# Design review: an antibody Fv against a bacterial aspartyl protease

The binder covers a patch of β-strands on a bacterial aspartyl protease, together with a loop near the target's N-terminus and the edge of a helix. It is an antibody Fv, made of a heavy-chain and a light-chain variable domain.

Target sequence: MGITNATLKMKNPVDPSRIFEGIFLVDTGAQYSVLPRRVWEQLGLKPQRTQKFSLADGTVIERPIGSAFVEFKDVESATQVVLGEEGDSAILGVVTLETFGLVMNPFTRELLPAHLML

Starting design: VH: QVQLVQSGAEVKKPGASVKVSCKASGYTFTDYAIHWVRQAPGQGLEWMGYIYPGKGSTKYNEKFRGKATMTSDTSASTAYMELSSLRSDDTAVYYCARNSDGIVVPAYWGQGTTVTVSS VL: DIVMTQSPSTLSASVGDRVTITCKASQDIDIFLAWYQQKPGKAPKLLISDATTLQSGVPSRFSGSGSGTEFTLTISSLQPDDFATYFCQQYVSSPYTFGQGTKLEIK

In silico complex, binder last:
């Protein structure tokens, strides 16, 4: 029922002084984190490859994938990000969560280290 | 043509310091990070940290915090690494390297600088 | 720190052989792995970034594969120039650790 958000910093992997701090929607159904166009352009991220995605209606789209550093609660890690379009939401996806060893507590909807959930 | 040219070999006594230079050419110096990597004799590679000369930003491997100090001179297109309080186990070849475009990985390497610490 | 473990430590092979070197990470590093070649007295040379991306000027007989925790460098037909030590490196989180190296020797 509840919407889970996380405040985190995205950084340019080459120039770590280029930072975007903002609210991301945690979406455990999304493989990759997504940055809206204005965010990844502000960061100066460069596409490293393209990825095909299937939409619900069977349409296949392609989106560029780049590399970013993510800082969350004083932990920093590289992650693959979708270099999204103008209207896309800022999304924190599963690949980024797994890199931090994080899970969403299904009762509180909080992000916790995976070892603390057991 | 990206080129990194390092300063020459150094022989030092324990307790001294050394400053290794890395002069860059063939690209815009302030647009890329410079990594420092060491290799002790007969050993593997060990990442020490990087400096981003555009803003002077640094990231250190915690193992080398307090031992190594990374700086740059943008007017000379030169990065520096100073090692303090040298010990015999600081004997190594020290490399500088520029990152690849769009990712942090060291891609273009200097020739290395041998630092020998002996009493 | 993320530990990168290479296998084998030493590999003997002949010109023309297909050679495989493995790198295992102590935790999930996604695709953020590089492969390097180093010859005695020389600086490392970047061969592959992001697990699979061959660098400009590197012969196509080199290829990389893997994601997550296990990665492979393959040389499809070994040439005399390929006898060297090979290192992997992760760059998912600091410190950006290297594997211990794999020495590829002529048989």
């Amino acid at each position: 029922m509840g919407i889970t958000n996380a405040t985190l910093k995205m950084k340019n992997p080459v120039d770590p002084s280029r930072i975007f701090e903002g609210i991301f929607l945690v979406d455990t159904g999304a493989q990759y984190s997504v940055l809206p166009r204005r965010v990844w352009e502000q960061l100066g991220l460069k596409p490293q490859r393209t990825q095909k995605f299937s939409l619900a209606d069977g349409t296949v789209i392609e989106r560029p994938i780049g590399s970013a550093f993510v800082e969350f609660k004083d932990v920093e890690s590289a992650t693959q990000v979708v270099l999204g379009e103008e209207g896309d939401s800022a999304i924190l996806g599963v690949v980024t969560l797994e890199t931090f060893g994080l899970v969403m507590n299904p009762f509180t909807r909080e992000l916790l280290p995976a070892h603390l959930m057991l | 043509q990206v080129q990194l040219v390092q300063s020459g070999a150094e022989v030092k006594k324990p307790g001294a310091s050394v400053k290794v230079s890395c002069k860059a050419s063939g690209y815009t110096f302030t647009d890329y990070a410079i990594h420092w990597v060491r290799q002790a004799p007969g050993q593997g590679l060990e990442w020490m940290g990087y400096i981003y000369p555009g803003k002077g930003s640094t990231k250190y491997n915690e193992k080398f915090r307090g031992k190594a100090t990374m700086t740059s001179d943008t007017s000379a297109s030169t990065a520096y690494m100073e090692l303090s309080s040298l010990r015999s186990d600081d004997t190594a070849v020290y490399y500088c390297a520029r990152n690849s475009d769009g990712i942090v990985v060291p891609a273009y390497w200097g020739q290395g600088t041998t630092v020998t610490v002996s009493s | 720190d993320i530990v990168m473990t290479q296998s084998p430590s030493t590999l003997s092979a002949s010109v023309g052989d297909r050679v495989t070197i493995t790198c295992k990470a102590s935790q999930d590093i996604d695709i953020f792995l590089a492969w390097y070649q180093q010859k005695p007295g020389k600086a490392p040379k970047l061969l592959i970034s992001d697990a699979t991306t061959l660098q400009s000027g590197v012969p196509s007989r080199f290829s990389g594969s893997g994601s997550g925790t296990e990665f492979t460098l393959t040389i499809s037909s070994l040439q005399p120039d390929d006898f060297a030590t090979y290192f992997c490196q992760q760059y998912v989180s600091s410190p950006y650790t290297f594997g211990q190296g794999t020495k590829l020797e002529i048989k």

Residues are numbered sequentially along each chain, without an antibody numbering scheme. All structures and outcomes here come from computational predictions assessed at the interface, and none is measured.

In the starting model, heavy-chain Y52, K55 and N99 meet the target loop at V14, D15 and S17. Heavy-chain K59 and D101 form salt bridges with target E76 and K46, while heavy-chain I103 and V104 rest on target Q48 and F69. Light-chain D30, I31, F32 and V92 line the target strand from S77 to Q80. Each step is made on the best design so far, called the reference, and compared with it.

## Step 1: light-chain D30L

The complex bearing light-chain D30L is likely far looser than with the reference. In CDR-L1, the aspartate lies against target Q80 and hydrogen-bonds to it. Leucine cannot make that bond and touches target V95 instead. Heavy-chain N99 and D101 also lose their contacts with target V14 and K46. The new hydrophobic contact seems a poor exchange, and D30 stays.

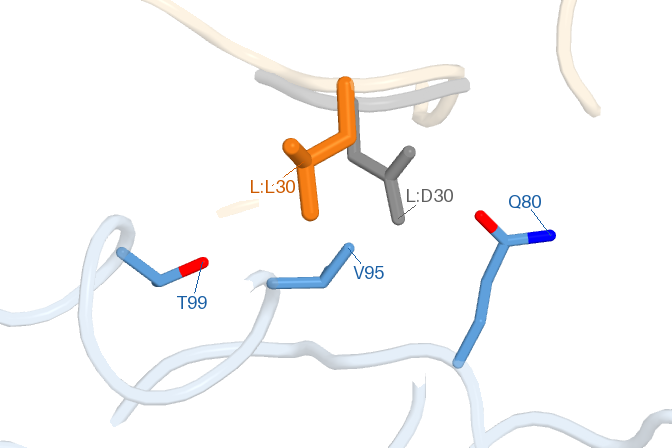
Light-chain D30L is shown with the old side chain gray, the new one orange, and target Q80, V95 and T99 blue. Throughout, dashed lines are the polar contacts of just the one model drawn; the text follows the consensus of the predictions, so the two can differ.

## Step 2: light-chain V92H

In the light-chain V92H mutant, predicted binding is preserved. This CDR-L3 residue keeps its backbone-to-backbone hydrogen bond with target A78, while its packing moves from A78 to target T99. Its bond to target S77 disappears, but light-chain S93 gains one, and light-chain D28 no longer sits near the like charge of target E98. The changes appear to balance, and valine stays.

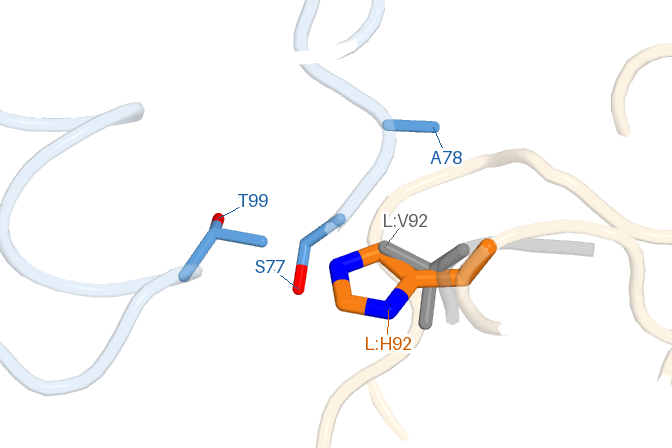
Light-chain V92H is shown with target S77, A78 and T99.

## Step 3: heavy-chain N99E

For heavy-chain N99E, the predicted outcome is a binder far looser than the reference. The CDR-H3 asparagine rests on target V14. The variant cannot be placed reliably on the target, so its contacts are unknown. A longer, charged side chain may be costly beside a hydrophobic valine. N99 stays.

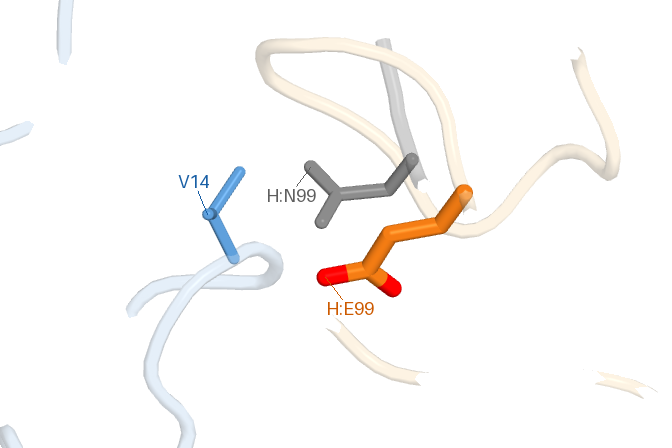
Heavy-chain N99E is shown with target V14.

## Step 4: light-chain F32S

Once light-chain F32S is made, the binder is expected to grip far more loosely than the reference. The CDR-L1 phenylalanine spreads across target A78, T79 and Q80. No dependable binding geometry emerges with serine, which is probably too small to cover this stretch of strand. F32 stays.

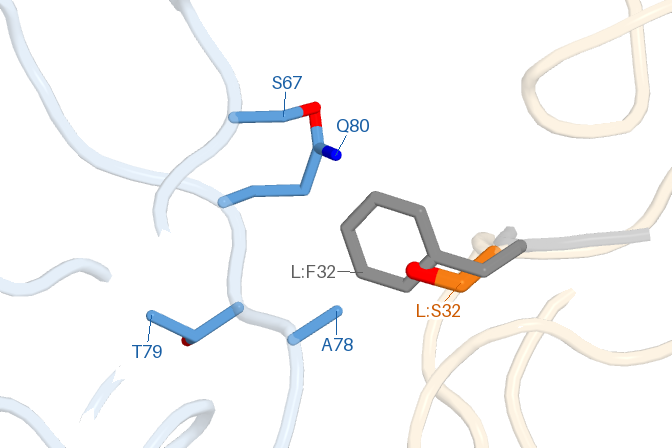
Light-chain F32S is shown with target S67, A78, T79 and Q80.

## Step 5: heavy-chain A33Y and light-chain Y91L

The complex bearing heavy-chain A33Y and light-chain Y91L is likely tighter than with the reference. In CDR-H1, alanine only grazes target V14, whereas tyrosine lies against target P13, V14 and P16 and hydrogen-bonds to the P13 backbone. Aromatic rings generally pack well against proline. In CDR-L3, Y91 brushes target F69 and A78, and leucine brushes only A78.

The gain comes even though heavy-chain N99 loses its packing on target V14 and heavy-chain D101 loses its packing and salt bridge with target K46. The new tyrosine is a plausible cause, but neither substitution is tested alone. Both enter the reference.

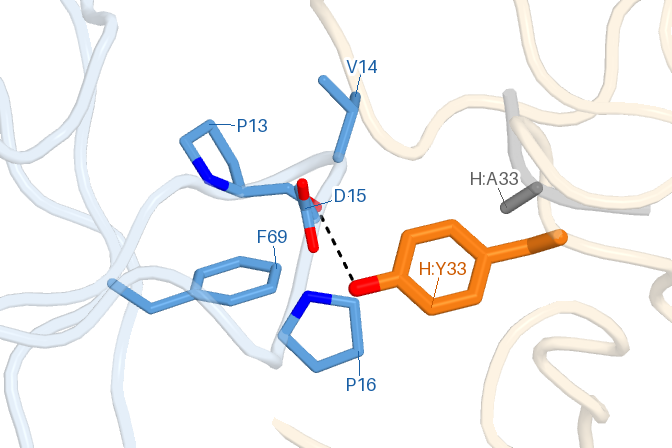
Heavy-chain A33Y is shown with target P13, V14, D15, P16 and F69.

## Step 6: heavy-chain G102Y and light-chain D30N

In the mutant with heavy-chain G102Y and light-chain D30N, predicted binding is greatly diminished. The CDR-H3 glycine skims target P13, V14 and Q48. Tyrosine reaches target K46, while heavy-chain Y33 loses its bond and packing with P13. The light-chain asparagine keeps the hydrogen bond to target Q80 but gives up the packing and the negative charge. Either substitution could be responsible, and neither is kept.

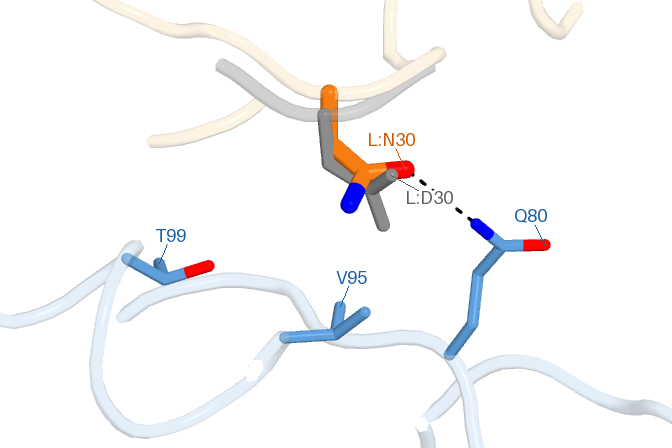
Light-chain D30N is shown with target Q80, V95 and T99.

## Step 7: heavy-chain Y33F and light-chain Y96V

For heavy-chain Y33F with light-chain Y96V, the predicted outcome is a binder far looser than the reference. Phenylalanine lacks the hydroxyl available for bonding to the target P13 backbone, and valine removes a CDR-L3 ring that lightly touches target F69. The modelled complex is too uncertain to show which loss matters. Both tyrosines stay.

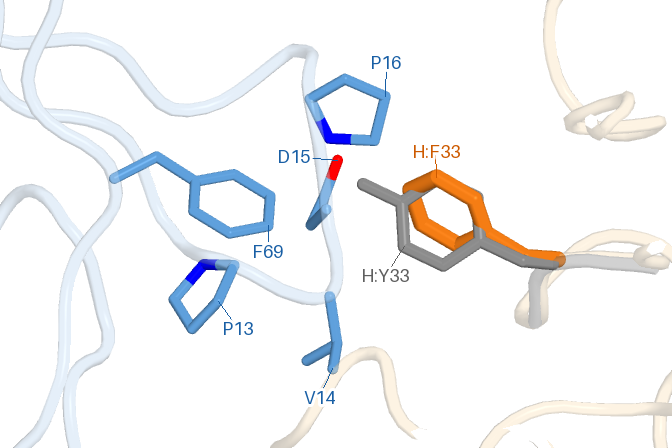
Heavy-chain Y33F, laid onto the earlier design's pose, is shown with target P13, V14, D15, P16 and F69.

## Step 8: heavy-chain G102R

Once heavy-chain G102R is made, the binder is expected to grip about as tightly as the reference. Like glycine, arginine makes only glancing contact with target P13, V14 and Q48. Heavy-chain Y33 again loses its bond and packing with P13, which suggests that this loss alone does not explain step 6. A long, flexible side chain seems to be tolerated without adding anything, and glycine stays.

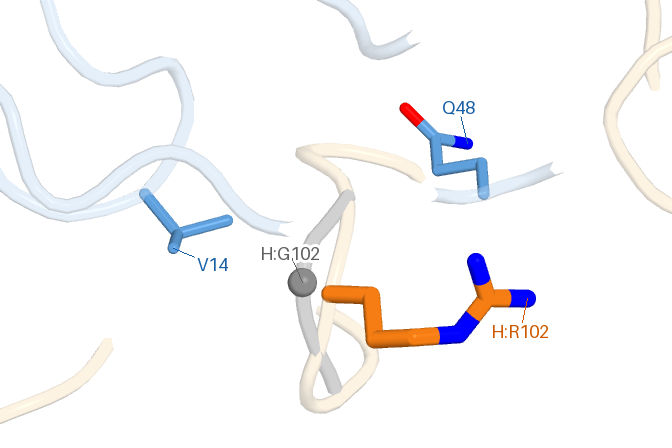
Heavy-chain G102R is shown with target V14 and Q48.

## Step 9: heavy-chain N99L and G102W

The complex bearing heavy-chain N99L and G102W is likely far looser than with the reference. Both original residues sit at the fringe of the target loop near V14, and the variant has no trustworthy placement. Added hydrophobic bulk may crowd or reshape CDR-H3, although no contacts are available to confirm this. Neither substitution is kept.

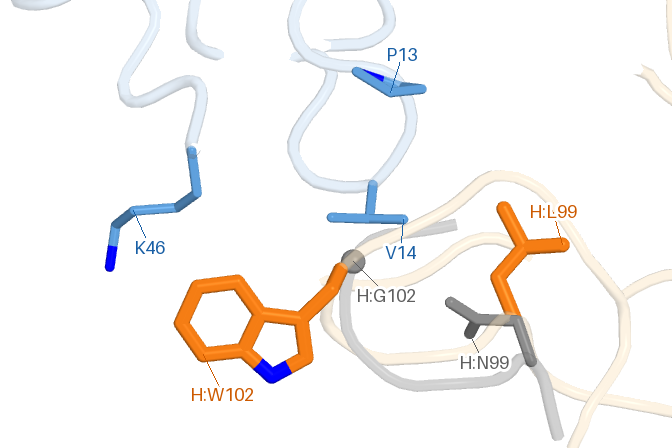
Heavy-chain G102W and N99L are shown with target P13, V14 and K46.

## Step 10: light-chain S93Q

In the light-chain S93Q mutant, predicted binding is enhanced. The CDR-L3 serine hardly reaches target E76 and S77. Glutamine lies against S77 and hydrogen-bonds to the backbone of target T99, so its extra length appears to let one side chain engage both strand and helix. Q93 enters the reference.

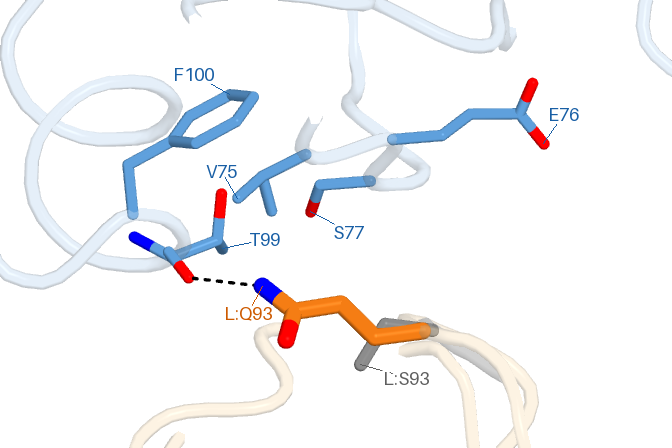
Light-chain S93Q is shown with target V75, E76, S77, T99 and F100.

## Step 11: light-chain D30N and Q93S

For light-chain D30N with Q93S, the predicted outcome is a binder far looser than the reference. The return to serine removes the packing on target S77 and the bond to target T99. Asparagine again bonds to target Q80 without packing against it. The setback exceeds the gain in step 10, which suggests that D30N has a cost of its own. The reference is unchanged.

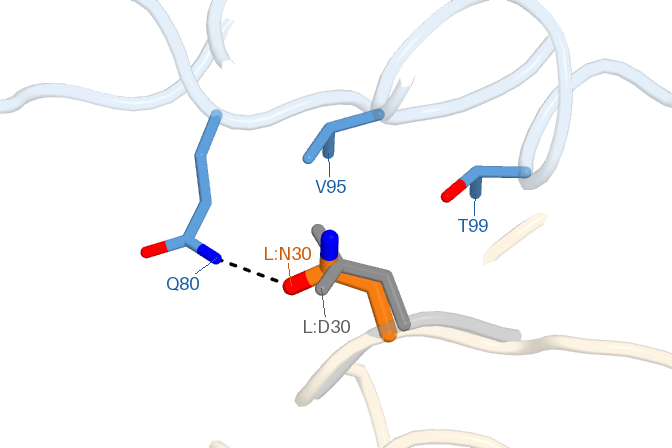
Light-chain D30N is shown beside target Q80, V95 and T99.

## Step 12: heavy-chain V104P and light-chain V92H

Once heavy-chain V104P and light-chain V92H are made, the binder is expected to grip far more loosely than the reference. Proline keeps valine's contact with target F69 and adds target P13. Histidine retains the backbone bond to target A78 and the contact with target T99, but trades packing on A78 for another hydrogen bond to its backbone.

Elsewhere, heavy-chain Y50 and Y52 gain hydrogen bonds to target E76 and D15, and light-chain D28 moves clear of target E98. Heavy-chain K59, however, loses its salt bridge with E76. Because V92H alone is neutral in the starting design, suspicion falls on proline constraining CDR-H3, or on the combination. Neither is kept.

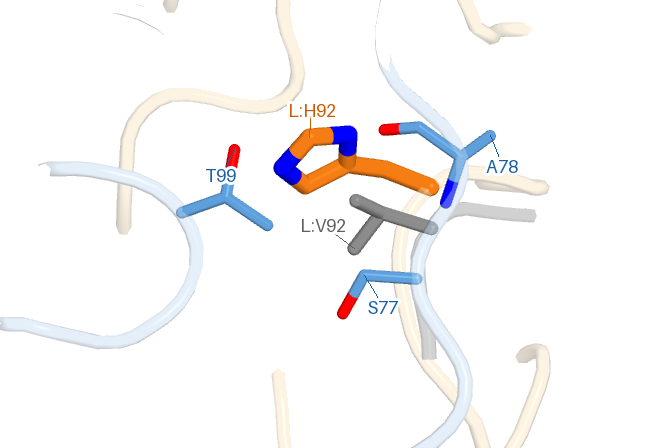
Light-chain V92H is shown beside target S77, A78 and T99.

## Step 13: heavy-chain D31W and G102I

The complex bearing heavy-chain D31W and G102I is likely looser than with the reference. In CDR-H1, tryptophan only grazes target V14, as aspartate does. Isoleucine replaces glycine's faint loop contacts with packing on target Q48, and heavy-chain Y33 once more lets go of target P13. The contacts do not clearly explain the decline, and both substitutions are dropped.

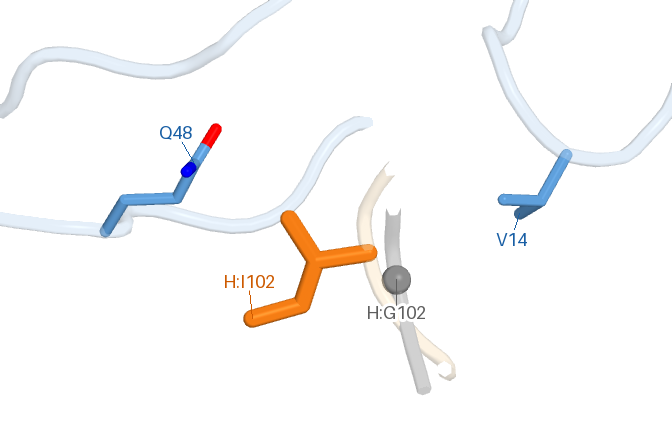
Heavy-chain G102I is shown with target V14 and Q48.

## Step 14: heavy-chain S57L and light-chain D28K

In the mutant with heavy-chain S57L and light-chain D28K, predicted binding is enhanced. In CDR-H2, serine scarcely meets target P16, whereas leucine settles against target P16 and S17. In CDR-L1, aspartate places a negative charge near target E98, whereas lysine lies against that glutamate and forms a salt bridge. Both changes make chemical sense, though their contributions cannot be separated. Both enter the reference.

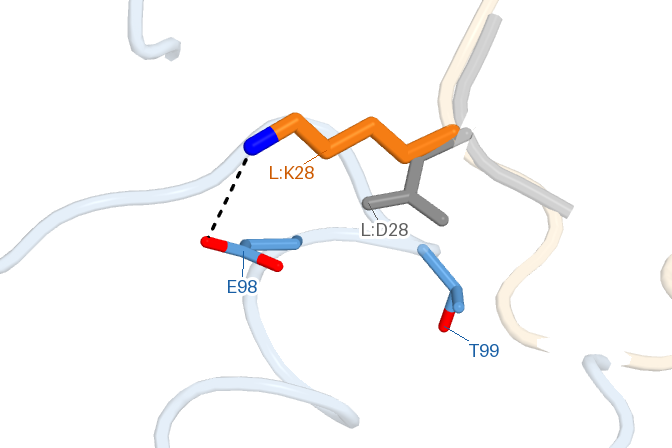
Light-chain D28K is shown with target E98 and T99.

## Step 15: light-chain F32N and D50L

For light-chain F32N with D50L, the predicted outcome is a binder looser than the reference. Asparagine touches target A78 and bonds to its backbone, but loses the ring's coverage of target T79 and Q80. In CDR-L2, aspartate brushes target Q48, and leucine adds only faint contacts with target S67 and Q80. Light-chain D30 also loses its bond to Q80, and light-chain V92 its packing on A78. As in step 4, the strand appears to favor a broad ring. Neither substitution is kept.

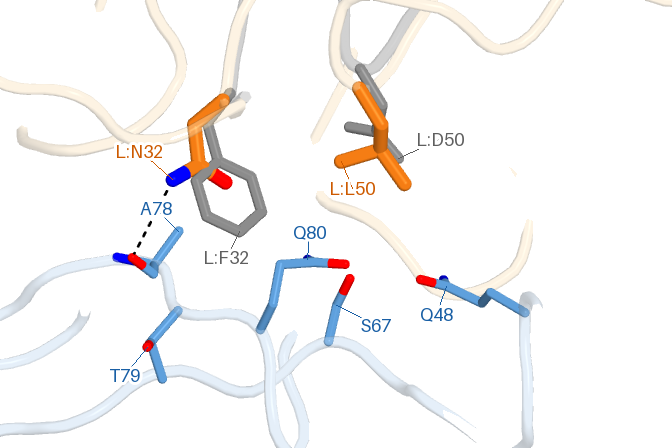
Light-chain F32N and D50L are shown with target Q48, S67, A78, T79 and Q80.

## Step 16: light-chain Y96F

Once light-chain Y96F is made, the binder is expected to grip about as tightly as the reference. Phenylalanine rests against target F69, which tyrosine only skims, but the closer contact brings no clear benefit. The hydroxyl seems dispensable here, and the reference keeps Y96.

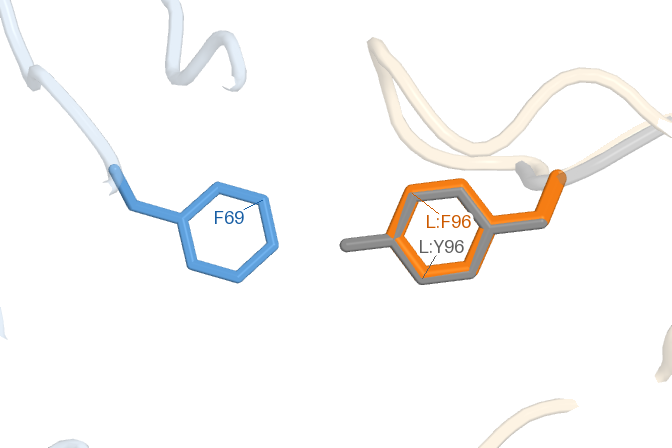
Light-chain Y96F is shown with target F69.

## Step 17: light-chain V92A and Q93F

The complex bearing light-chain V92A and Q93F is likely looser than with the reference. Alanine keeps the backbone bond to target A78 but loses valine's packing on target A78 and T99. Phenylalanine spreads over target V75, E76, S77 and T99, yet lacks glutamine's hydrogen bonds to S77 and the T99 backbone. The wider coverage apparently fails to repay the combined losses, and neither substitution is kept.

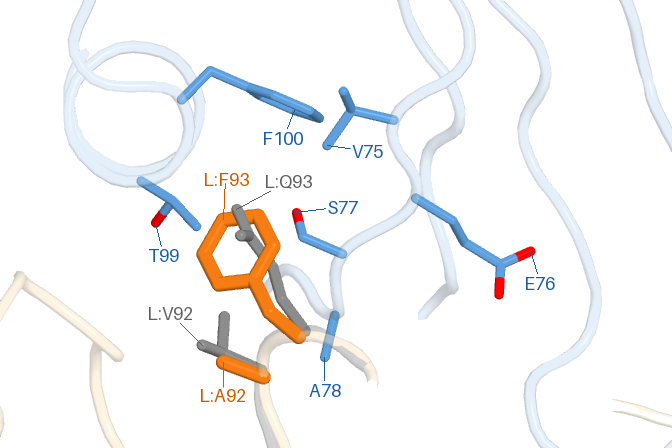
Light-chain Q93F and V92A are shown with target V75, E76, S77, A78, T99 and F100.

## The design with heavy-chain A33Y and S57L and light-chain D28K, Y91L and S93Q

The best design overall is the reference established in step 14, which carries these five substitutions. Its interface is modelled with confidence, and it is predicted to bind far better than the starting design.

Final design: VH: QVQLVQSGAEVKKPGASVKVSCKASGYTFTDYYIHWVRQAPGQGLEWMGYIYPGKGLTKYNEKFRGKATMTSDTSASTAYMELSSLRSDDTAVYYCARNSDGIVVPAYWGQGTTVTVSS VL: DIVMTQSPSTLSASVGDRVTITCKASQKIDIFLAWYQQKPGKAPKLLISDATTLQSGVPSRFSGSGSGTEFTLTISSLQPDDFATYFCQQLVQSPYTFGQGTKLEIK

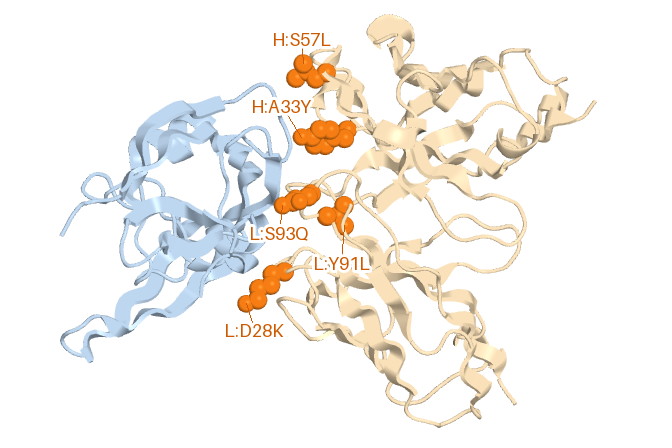
The whole final complex is shown with the target pale blue, the binder pale orange, and side chains that differ from the start as orange spheres.

## What this target wants from a binder

Along the target strand from A78 to Q80, the predictions favor an aromatic ring at light-chain 32 and an aspartate at light-chain 30 that both bonds to and packs against Q80. Light-chain 92 holds A78 through its backbone, with valine supplying packing and histidine tolerated alone. Toward the helix, the favored design has a long polar side chain at light-chain 93, reaching target S77 and T99, and a positive charge at light-chain 28, opposite target E98.

On the target loop from P13 to S17, the predictions favor tyrosine at heavy-chain 33 and leucine at heavy-chain 57. Like light-chain K28, each arrives in a pair, so its individual worth is inferred. Heavy-chain K59 and V104 retain their contacts with target E76 and F69, and either tyrosine or phenylalanine serves at light-chain 96.

The predictions argue against small polar residues at light-chain 32, leucine and probably asparagine at light-chain 30, and glutamate at heavy-chain 99. No variant with a larger residue at heavy-chain 102 improves on glycine, although arginine is tolerated, and proline at heavy-chain 104 remains suspect. They also discourage giving up hydrogen bonds at light-chain 30 or 93 for extra hydrophobic contact.